The target is a DUF2750 domain-containing protein from Aquisalimonas.

Target sequence: MTDIGDQPLDASYEAFLEAVVDSGLVWGLCDDEGWAMVPSADDDEAMVMPFWSSEGGATACASGEWDGFVAEPLPLEDFMEQWLPGMEGDGHRAGVDWSADLDGVEVPPLELQADLEATLVGRDDEDE

Starting antibody Fv, numbered sequentially along each chain: VH: DVQLQESGPSLVKPSQTLSLTCSVTGDSITRDEWSWIRKFPGNRLEYMGYVSPFGSTYYNPSLKSRISITRDTSKNQYYLDLNSVTTEDTATYYCANTMRGYWGQGTLVTVSA VL: DIVLTQSPATLSVTPGNSVSLSCRASQSVKEILHWYQQKSHESPRLLIKYASIKLSGIPSRFSGSGSGTDFTLSINSVETEDFGMYFCQQHFNSSITFGGGTKLEIK

Structure prediction before any mutation:
């Protein structure tokens, strides 16, 4: 497992990884036109798709410009195998368990994919 | 108000490619996941595959060597190509966004010599 | 492949009575199981997604429950409009398969 030290964002990120692997679901926000995206805070030429480890986390962010969006689950394996590679190809980043103020980390899709794969392998070894 | 409609031939000869179009109105295909599903005689359903919001695809492993799902975002259409068909591919074909509950009416395709 | 076994294959019921339809997976699919209704000459209709989330417009008499390998679709006080085929579908671990269906018919 990754030990990133004492950064608060690192602990929240690790909690996200474990929660989505445990549930098998990733949550996003959707309206009638599709899934939510916003400009990156870190790269003004990139877009971010936000995701949450829980329905409640996503729903808490359905306000302001996302008023009327609803939390929608996505199977973890589809997220890892279809979505993250597609996001990388489009130059998008993934938002991870953002707070209701829309604060949180942006993660490169292939880094998130690798971290999810590592978390799955660690969990499978423990469940033996 | 989202509507889906399948179009294409109702009769295809063995060894040819079955090609279908799904026309979508009321929603953009670039922001959601769109599927092809077929129903065989005898009420058996098979999930054939989907195209993601990013254009990436999932294919049922049983069809992987024969299936292609593509899209044309300027026409708001997505497509099914099924190569090398046999009479066992005779089915009603549906385009759908299953998780939002949107379905086309289905089109019967018969594979016969 | 994950096999979904639906039981019974046919279920006859008098309108007004309640029924439960079973779907069993050959391995855990967590809660990633969906229920469809298909009446004659109609497209499939998604009733329940992710085991228990009812789609908008689905009558209150329908509900879904279960997780892992054992799932149930319940219909309280069956109406004559409810007869038809019912299918479960799983979408776990990059696998998407349907069950063989249960035919619900009016007794």
């Amino acid at each position: 497992m990754t030990d990133i030290g004492d950064q608060p964002l690192d602990a929240s990120y690790e909690a996200f990884l474990e929660a989505v692997v445990d549930s098998g679901l990733v949550w996003g926000l959707c309206d009638d036109e599709g899934w939510a995206m916003v400009p990156s805070a870190d790269d003004d030429e990139a877009m971010v798709m936000p995701f949450w480890s829980s329905e409640g986390g996503a729903t808490a962010c359905a306000s302001g410009e996302w008023d009327g969006f609803v939390a929608e689950p996505l199977p973890l394996e589809d997220f890892m195998e279809q979505w993250l590679p597609g996001m990388e190809g489009d130059g998008h980043r993934a938002g991870v368990d953002w707070s209701a103020d829309l604060d949180g980390v942006e993660v490169p899709p292939l880094e998130l994919q690798a971290d999810l794969e590592a978390t799955l392998v660690g969990r499978d070894d423990e469940d033996e | 108000d989202v509507q889906l409609q399948e179009s294409g031939p109702s009769l295809v000869k063995p060894s040819q490619t079955l090609s279908l179009t799904c026309s979508v109105t009321g929603d953009s295909i670039t922001r959601d996941e769109w599927s092809w599903i077929r129903k065989f005689p005898g009420n058996r359903l098979e999930y054939m595959g989907y195209v993601s919001p990013f254009g990436s695809t999932y294919y049922n492993p049983s069809l992987k060597s024969r299936i292609s799902i593509t899209r044309d975002t300027s026409k708001n259409q997505y497509y099914l190509d099924l190569n090398s068909v046999t009479t066992e591919d005779t089915a009603t074909y549906y385009c759908a966004n299953t998780m939002r509950g949107y379905w086309g009416q289905g089109t019967l395709v018969t594979v016969s010599a | 492949d994950i096999v979904l076994t639906q039981s019974p294959a046919t279920l006859s019921v008098t309108p007004g009575n309640s029924v439960s339809l079973s779907c069993r997976a050959s391995q855990s699919v967590k809660e990633i199981l969906h229920w469809y209704q298909q009446k004659s000459h109609e497209s499939p209709r998604l009733l329940i997604k992710y085991a228990s989330i009812k789609l908008s417009g689905i009558p209150s008499r329908f509900s879904g429950s279960g997780s892992g390998t054992d799932f149930t679709l319940s219909i309280n006080s069956v109406e004559t409009e409810d007869f038809g085929m019912y299918f479960c579908q799983q979408h776990f671990n990059s696998s998407i398969t349907f069950g063989g269906g249960t035919k619900l018919e009016i007794k």

All structures and binding effects described here are computed predictions, not laboratory measurements.

Heavy S56, in CDR-H2, hydrogen-bonds to the backbone of target Q82. What does heavy S56->M do?

Prediction: Binding is expected to stay about the same, so the starting design remains the reference. Methionine gives up the hydrogen bond and lies against target Q82 instead, which may be an even trade.

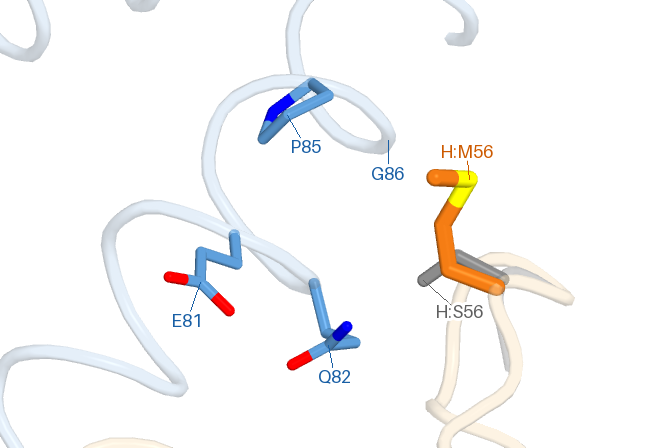
Heavy S56->M near target E81, Q82, P85 and G86, with the old side chain in gray, the new one in orange and target residues in blue. Each close-up shows one of several predicted models, with close polar atoms joined by dashes; the text goes by what most predictions agree on, which may be fewer bonds.

Light I32, in CDR-L1, rests on target L25 and P75. How does light I32->P fare?

Prediction: The replacement is expected to hurt and is dropped. Proline makes no lasting contact, and nearby light K30 loses its hydrogen bonds to the backbone of target V21 and D22. Proline probably both uncovers a hydrophobic patch and alters the shape of the loop.

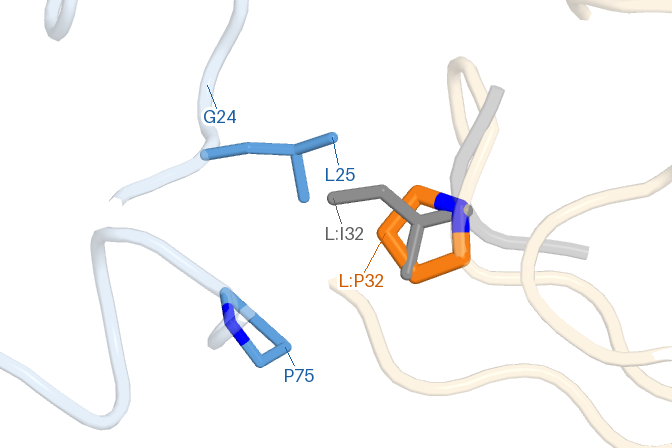
Light I32->P beside target G24, L25 and P75.

In CDR-H2, heavy F54 sits against target M49, W83, G86, M87 and H92, while heavy T57 grazes target Q82. In CDR-L3, light N93 leans on target E77 and light S94 hydrogen-bonds to target E81. What follows from heavy F54->M and T57->N with light N93->R and S94->Y?

Prediction: This is a large predicted loss, and the reference stands. The mutant cannot be placed reliably on the target, so its contacts cannot show which replacement is responsible.

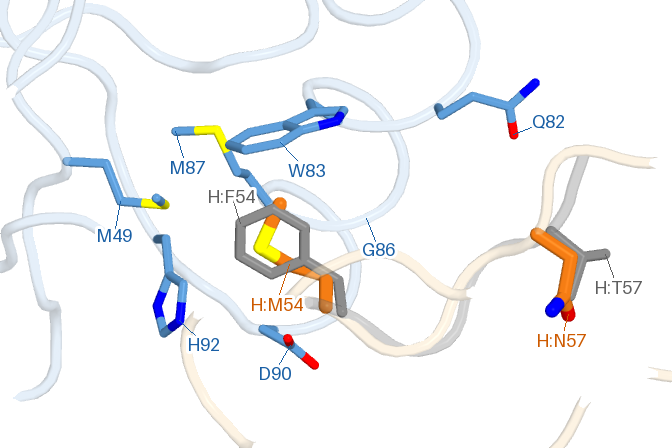
Heavy F54->M and T57->N with target M49, Q82, W83, M87 and H92.

Heavy E33, in CDR-H1, lies near the like charge of target D78. Heavy P53 touches target W83, and light I32 covers target L25 and P75. What happens with heavy E33->K and P53->I plus light I32->V?

Prediction: The combination is predicted to destabilize the complex severely and is discarded. No dependable binding geometry emerges. Reversing a repulsive charge looks attractive on paper, but its effect cannot be separated from the other replacements.

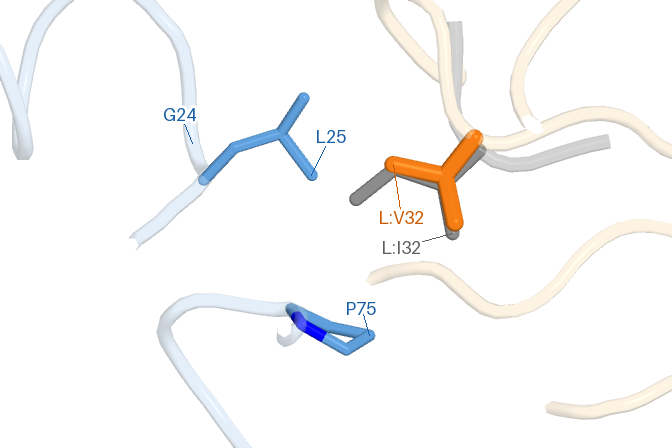
Light I32->V next to target G24, L25 and P75.

Light E31, in CDR-L1, only brushes target S23. What is the effect of light E31->Q?

Prediction: It is expected to help, and this mutant becomes the reference. Glutamine hydrogen-bonds to the backbone of target S23 and settles against target L25. The likely reason is that its amide can donate a hydrogen bond where a carboxylate cannot. Shedding a negative charge may also suit this acidic target.

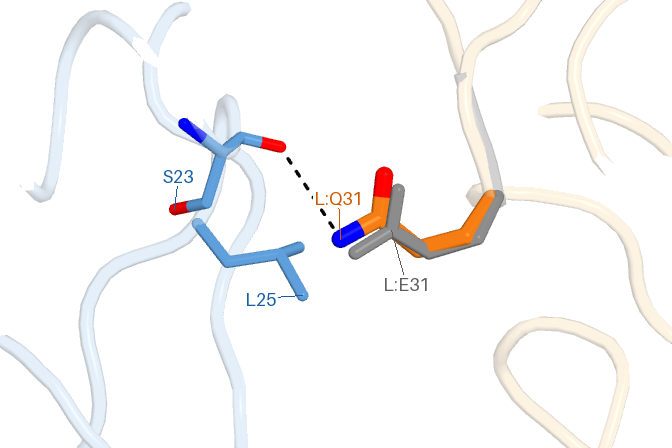
Light E31->Q alongside target S23 and L25.

Light F92, in CDR-L3, has no consistent partner on the target. Does light F92->G matter?

Prediction: Little change is predicted, and the replacement is not adopted. Glycine just reaches target E77. Elsewhere, heavy R31 gains a salt bridge to target D31 while light S94 loses its bond to target E81. The ring appears to contribute little to the interface.

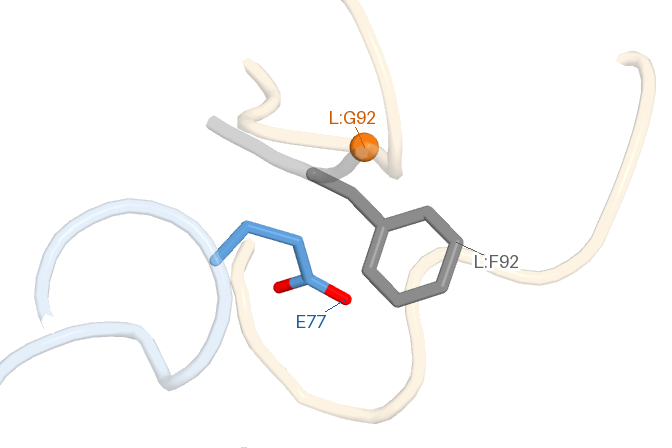
Light F92->G near target E77.

Heavy F54 now contacts target M49, W83, G86 and M87. What comes of heavy F54->P?

Prediction: Proline is predicted to stabilize the complex and is carried forward. It keeps target W83, G86 and M87 but not M49. Heavy R31 gains a salt bridge to target D31 and a bond to the backbone of target W35, while heavy S56 and T57 lose their bonds to target Q82. A compact nonpolar ring seems sufficient here, and the benefit may come from how the neighboring loops settle.

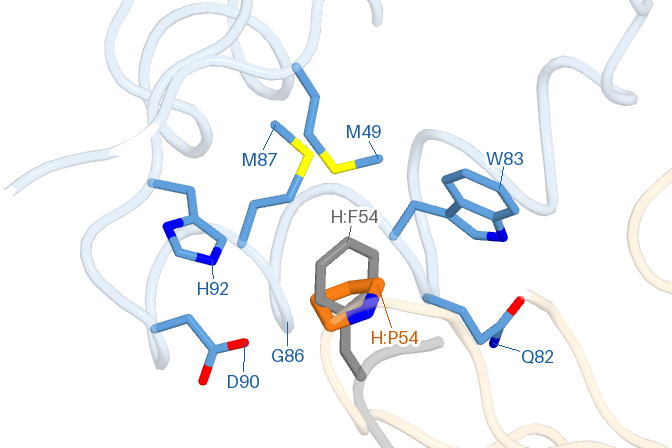
Heavy F54->P among target M49, W83, G86 and M87.

Heavy P53 touches target W83, heavy P54 lies on target W83, G86 and M87, and light L55, in CDR-L2, makes no regular contact. What about heavy P53->I and P54->F with light L55->M?

Prediction: Together they give a predicted gain, and all three enter the reference. Heavy I53 and F54 meet the same residues as the prolines did, light M55 has no partner, and heavy S56 and T57 recover their bonds to target Q82. Isoleucine may fit target W83 better or relax the loop, but no mutant tests it alone.

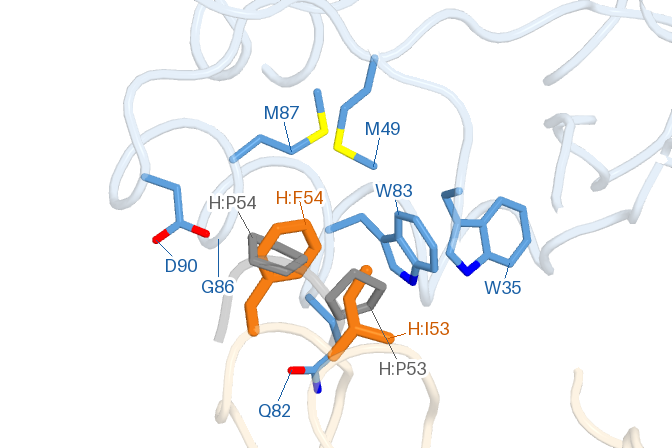
Heavy P53->I and P54->F with target W35, Q82, W83, G86 and M87.

Heavy S52 skims target Q82, and light F92 has no stable contact. Light Y50, in CDR-L2, lies on target L25 and P73 and hydrogen-bonds to the latter's backbone. How do heavy S52->N and light Y50->K and F92->L perform together?

Prediction: They are expected to hurt, leaving the reference unchanged. Light K50 turns to different partners, touching target W27, pairing with target E55 and bonding to the backbone of target A71. Light L92 now meets target L25. The new salt bridge may not repay the loss of tyrosine's fit.

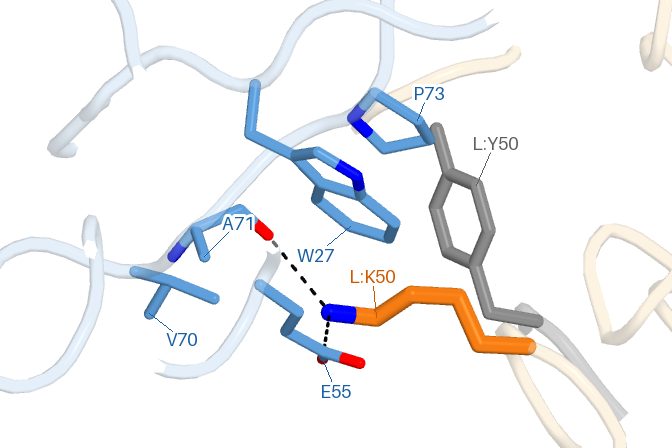
Light Y50->K near target W27, E55, A71 and P73, with the old binder laid onto the new pose.

Heavy S52, in CDR-H2, has only that marginal contact with target Q82. What does heavy S52->N do alone?

Prediction: The predicted effect is neutral, so serine stays. Asparagine grazes target Q82 and W83, and a hydrogen bond to target Q82 passes from heavy S56 to heavy Y50. This suggests that the light-chain replacements drive the previous mutant's loss.

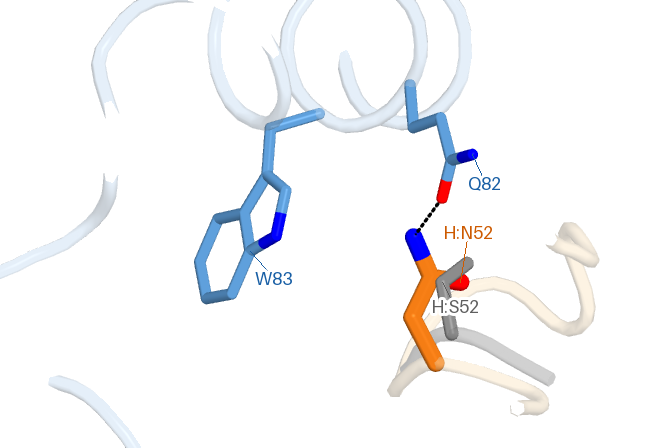
Heavy S52->N beside target Q82 and W83.

Heavy Y50, in CDR-H2, hydrogen-bonds to target D78 and presses against target Q82. How does the complex respond to heavy Y50->R?

Prediction: Arginine is predicted to destabilize the complex and is not kept. It forms a salt bridge with target D78, but the packing against target Q82 disappears, as do the bonds to that residue from heavy S56 and T57. Tyrosine probably suits this helical surface because its hydroxyl and ring serve both target residues at once.

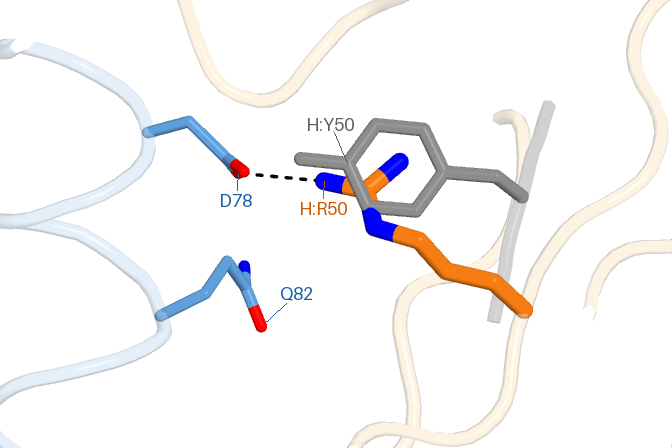
Heavy Y50->R with target D78 and Q82.

Heavy S52 sits at the edge of target Q82, light Y50 engages target L25 and P73, and light F92 lacks a partner. What results from heavy S52->Y with light Y50->Q and F92->Q?

Prediction: A large predicted loss rules this mutant out. Its position on the target is too uncertain to read contacts from. Removing the light Y50 ring or crowding heavy position 52 could each contribute, but neither is isolated.

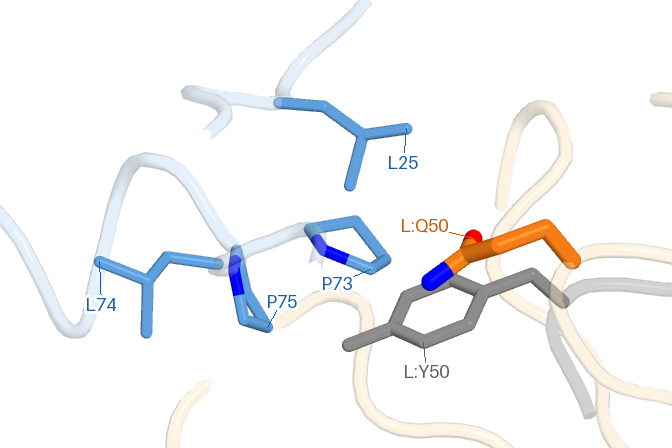
Light Y50->Q near target L25, P73, L74 and P75.

Heavy R31, in CDR-H1, holds target E33 through packing, a salt bridge and a bond to its backbone. Light A51 and F92 have no persistent contacts, and light N93 brushes target E77. What is the outcome of heavy R31->K with light A51->T, F92->G and N93->K?

Prediction: The set is expected to help and becomes the reference. Heavy K31 lies on target E33 and G34 without the salt bridge. Light T51 has no partner, light G92 grazes target E77, and light K93 grazes target E77 and D124. Heavy Y50 adds packing against target D78, while heavy R100 and light S94 lose hydrogen bonds. Extra positive charge near acidic residues may contribute, but the contacts do not clearly explain the gain.

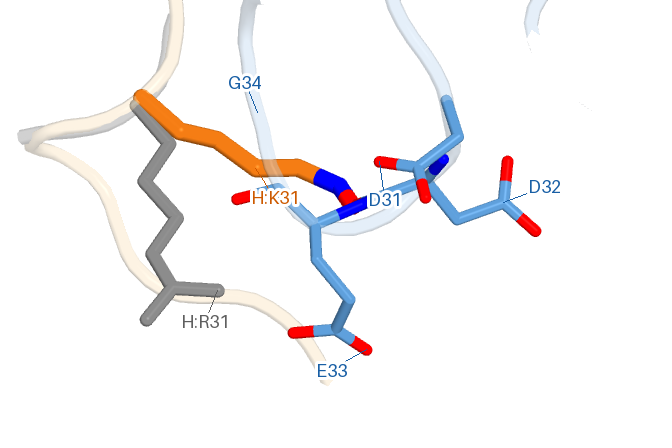
Heavy R31->K beside target D31, D32, E33 and G34.

Light S94 now makes only glancing contact with target E77. What does light S94->N bring?

Prediction: Neither gain nor loss is expected, and the reference keeps serine. Light N94 forms a hydrogen bond through its backbone to target E77, which may merely replace a bond to water.

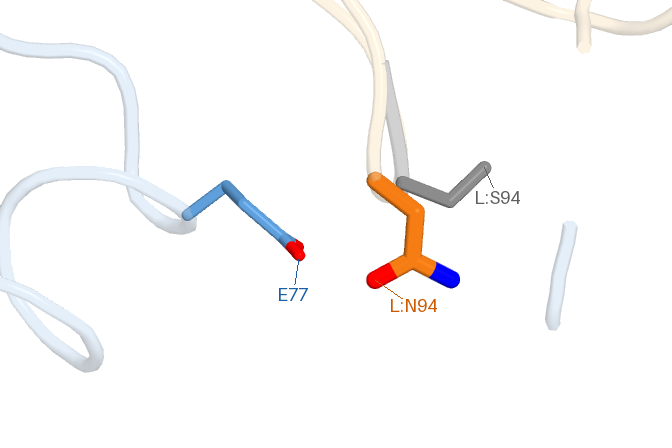
Light S94->N next to target E77.

Heavy Y50 and light H91, in CDR-L3, both hydrogen-bond to target D78, and they rest on target Q82 and P75, respectively. Light Q31 touches target L25, and light K93 skims target E77 and D124. How does heavy Y50->L fare with light Q31->L, H91->L and K93->R?

Prediction: These replacements are expected to hurt badly, and none is retained. Heavy L50 and light L31 make no lasting contact, light L91 just reaches target P75, and light R93 brushes target E77. Leucine's side chain cannot hydrogen-bond, so depriving target D78 of both partners is a plausible cause, though not an isolated one.

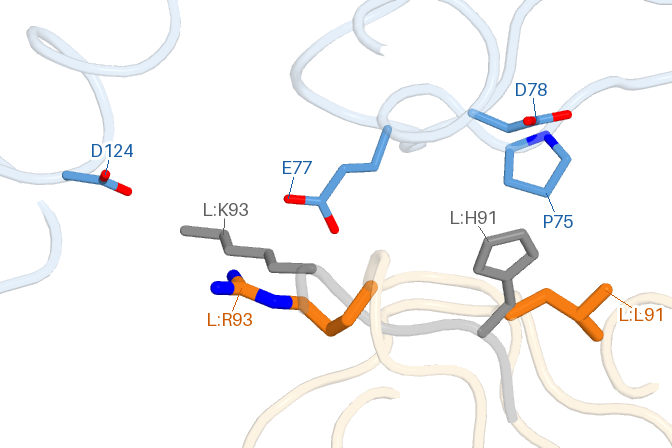
Light H91->L and K93->R with target P75, E77, D78 and D124.

Heavy D32 has no regular contact, heavy F54 covers target W83, G86 and M87, and heavy S56 hydrogen-bonds to target Q82. What do heavy D32->E, F54->Y and S56->A do together?

Prediction: The predicted loss is large, and the reference holds. Heavy Y54 keeps the old contacts, adds target M49, D90 and H92, and hydrogen-bonds to that histidine. Heavy A56 touches target Q82 without a bond, and heavy E32 has no partner. Burying a hydroxyl or losing serine's bond might be costly, but the contacts alone do not account for so large a drop.

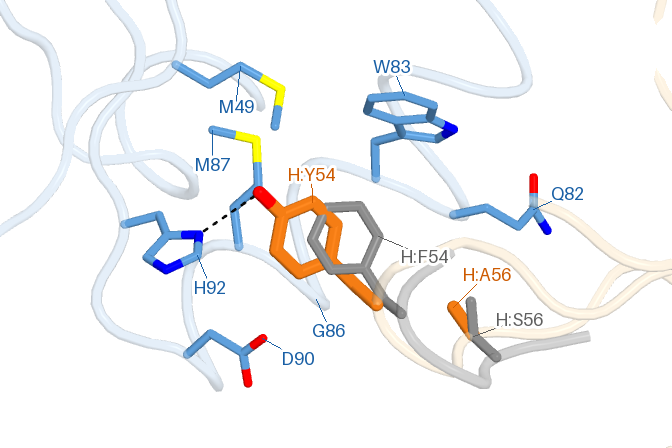
Heavy F54->Y and S56->A among target M49, Q82, W83, D90 and H92.

Heavy S56 bonds to target Q82, which heavy Y58 grazes. Light K30 bonds to the backbone of target V21 and D22, and light Y50 covers target L25, P73 and P75 while bonding to the backbone of target P73. What follows from heavy S56->Q and Y58->Q with light K30->T and Y50->M?

Prediction: They are predicted to destabilize the complex greatly and are set aside. Both glutamines make only faint contacts, light T30 loses hold of the target, and light M50 keeps only the packing against target P73. Weakening two light-chain anchors together is a likely explanation, although the heavy-chain replacements may share the blame.

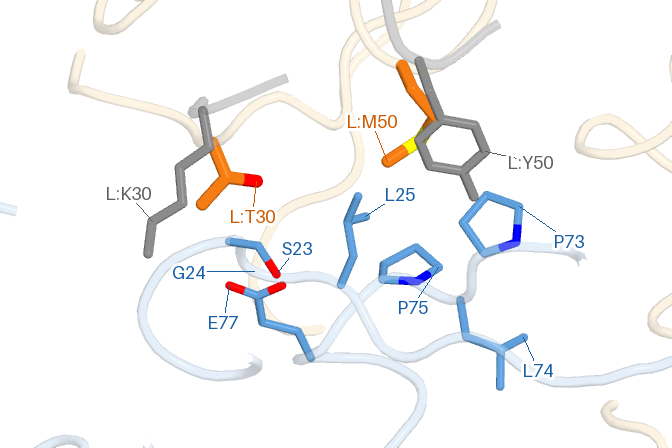
Light K30->T and Y50->M near target S23, L25, P73 and P75.

The best design overall is the standing reference, which carries heavy R31->K and P53->I and light E31->Q, A51->T, L55->M, F92->G and N93->K. It represents a large predicted gain over the start, and its interface is modelled with confidence.

Final design: VH: DVQLQESGPSLVKPSQTLSLTCSVTGDSITKDEWSWIRKFPGNRLEYMGYVSIFGSTYYNPSLKSRISITRDTSKNQYYLDLNSVTTEDTATYYCANTMRGYWGQGTLVTVSA VL: DIVLTQSPATLSVTPGNSVSLSCRASQSVKQILHWYQQKSHESPRLLIKYTSIKMSGIPSRFSGSGSGTDFTLSINSVETEDFGMYFCQQHGKSSITFGGGTKLEIK

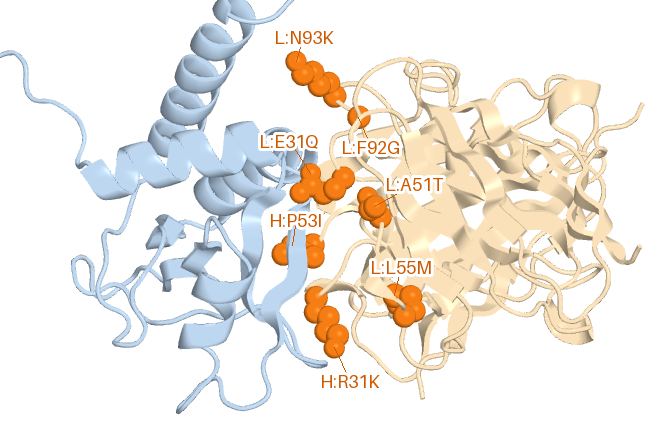
The final complex, with the target in pale blue, the binder in pale orange and side chains that differ from the start as orange spheres.

The predictions favor a binder that covers two hydrophobic patches and supplies hydrogen bonds around them. At target W83, G86 and M87, they favor nonpolar side chains at heavy positions 53 and 54. Isoleucine followed by phenylalanine does best, although proline at 54 is expected to help when 53 is also proline. At target L25, P73 and P75, they favor the branched light I32 and aromatic light Y50, flanked by a neutral amide at light 31 and by light K30 reaching the target backbone.

Between the patches, the favored designs keep heavy Y50 and light H91 as hydrogen-bond partners of target D78, and the best also has heavy S56 and the backbone of heavy T57 bonding to target Q82. At the acidic edges, light K49 pairs with target E72 and heavy K31 lies against target E33. Heavy 52 and 56 and light 92 and 94 each tolerate the single replacement tried.

The predictions argue against proline at light 32 and against trading heavy Y50 for arginine's salt bridge. With less certainty, since the evidence comes from combined replacements, they also disfavor removing light K30, Y50 or H91, or placing tyrosine at heavy 54. On this target, an extra contact or a matching charge does not by itself ensure a predicted gain.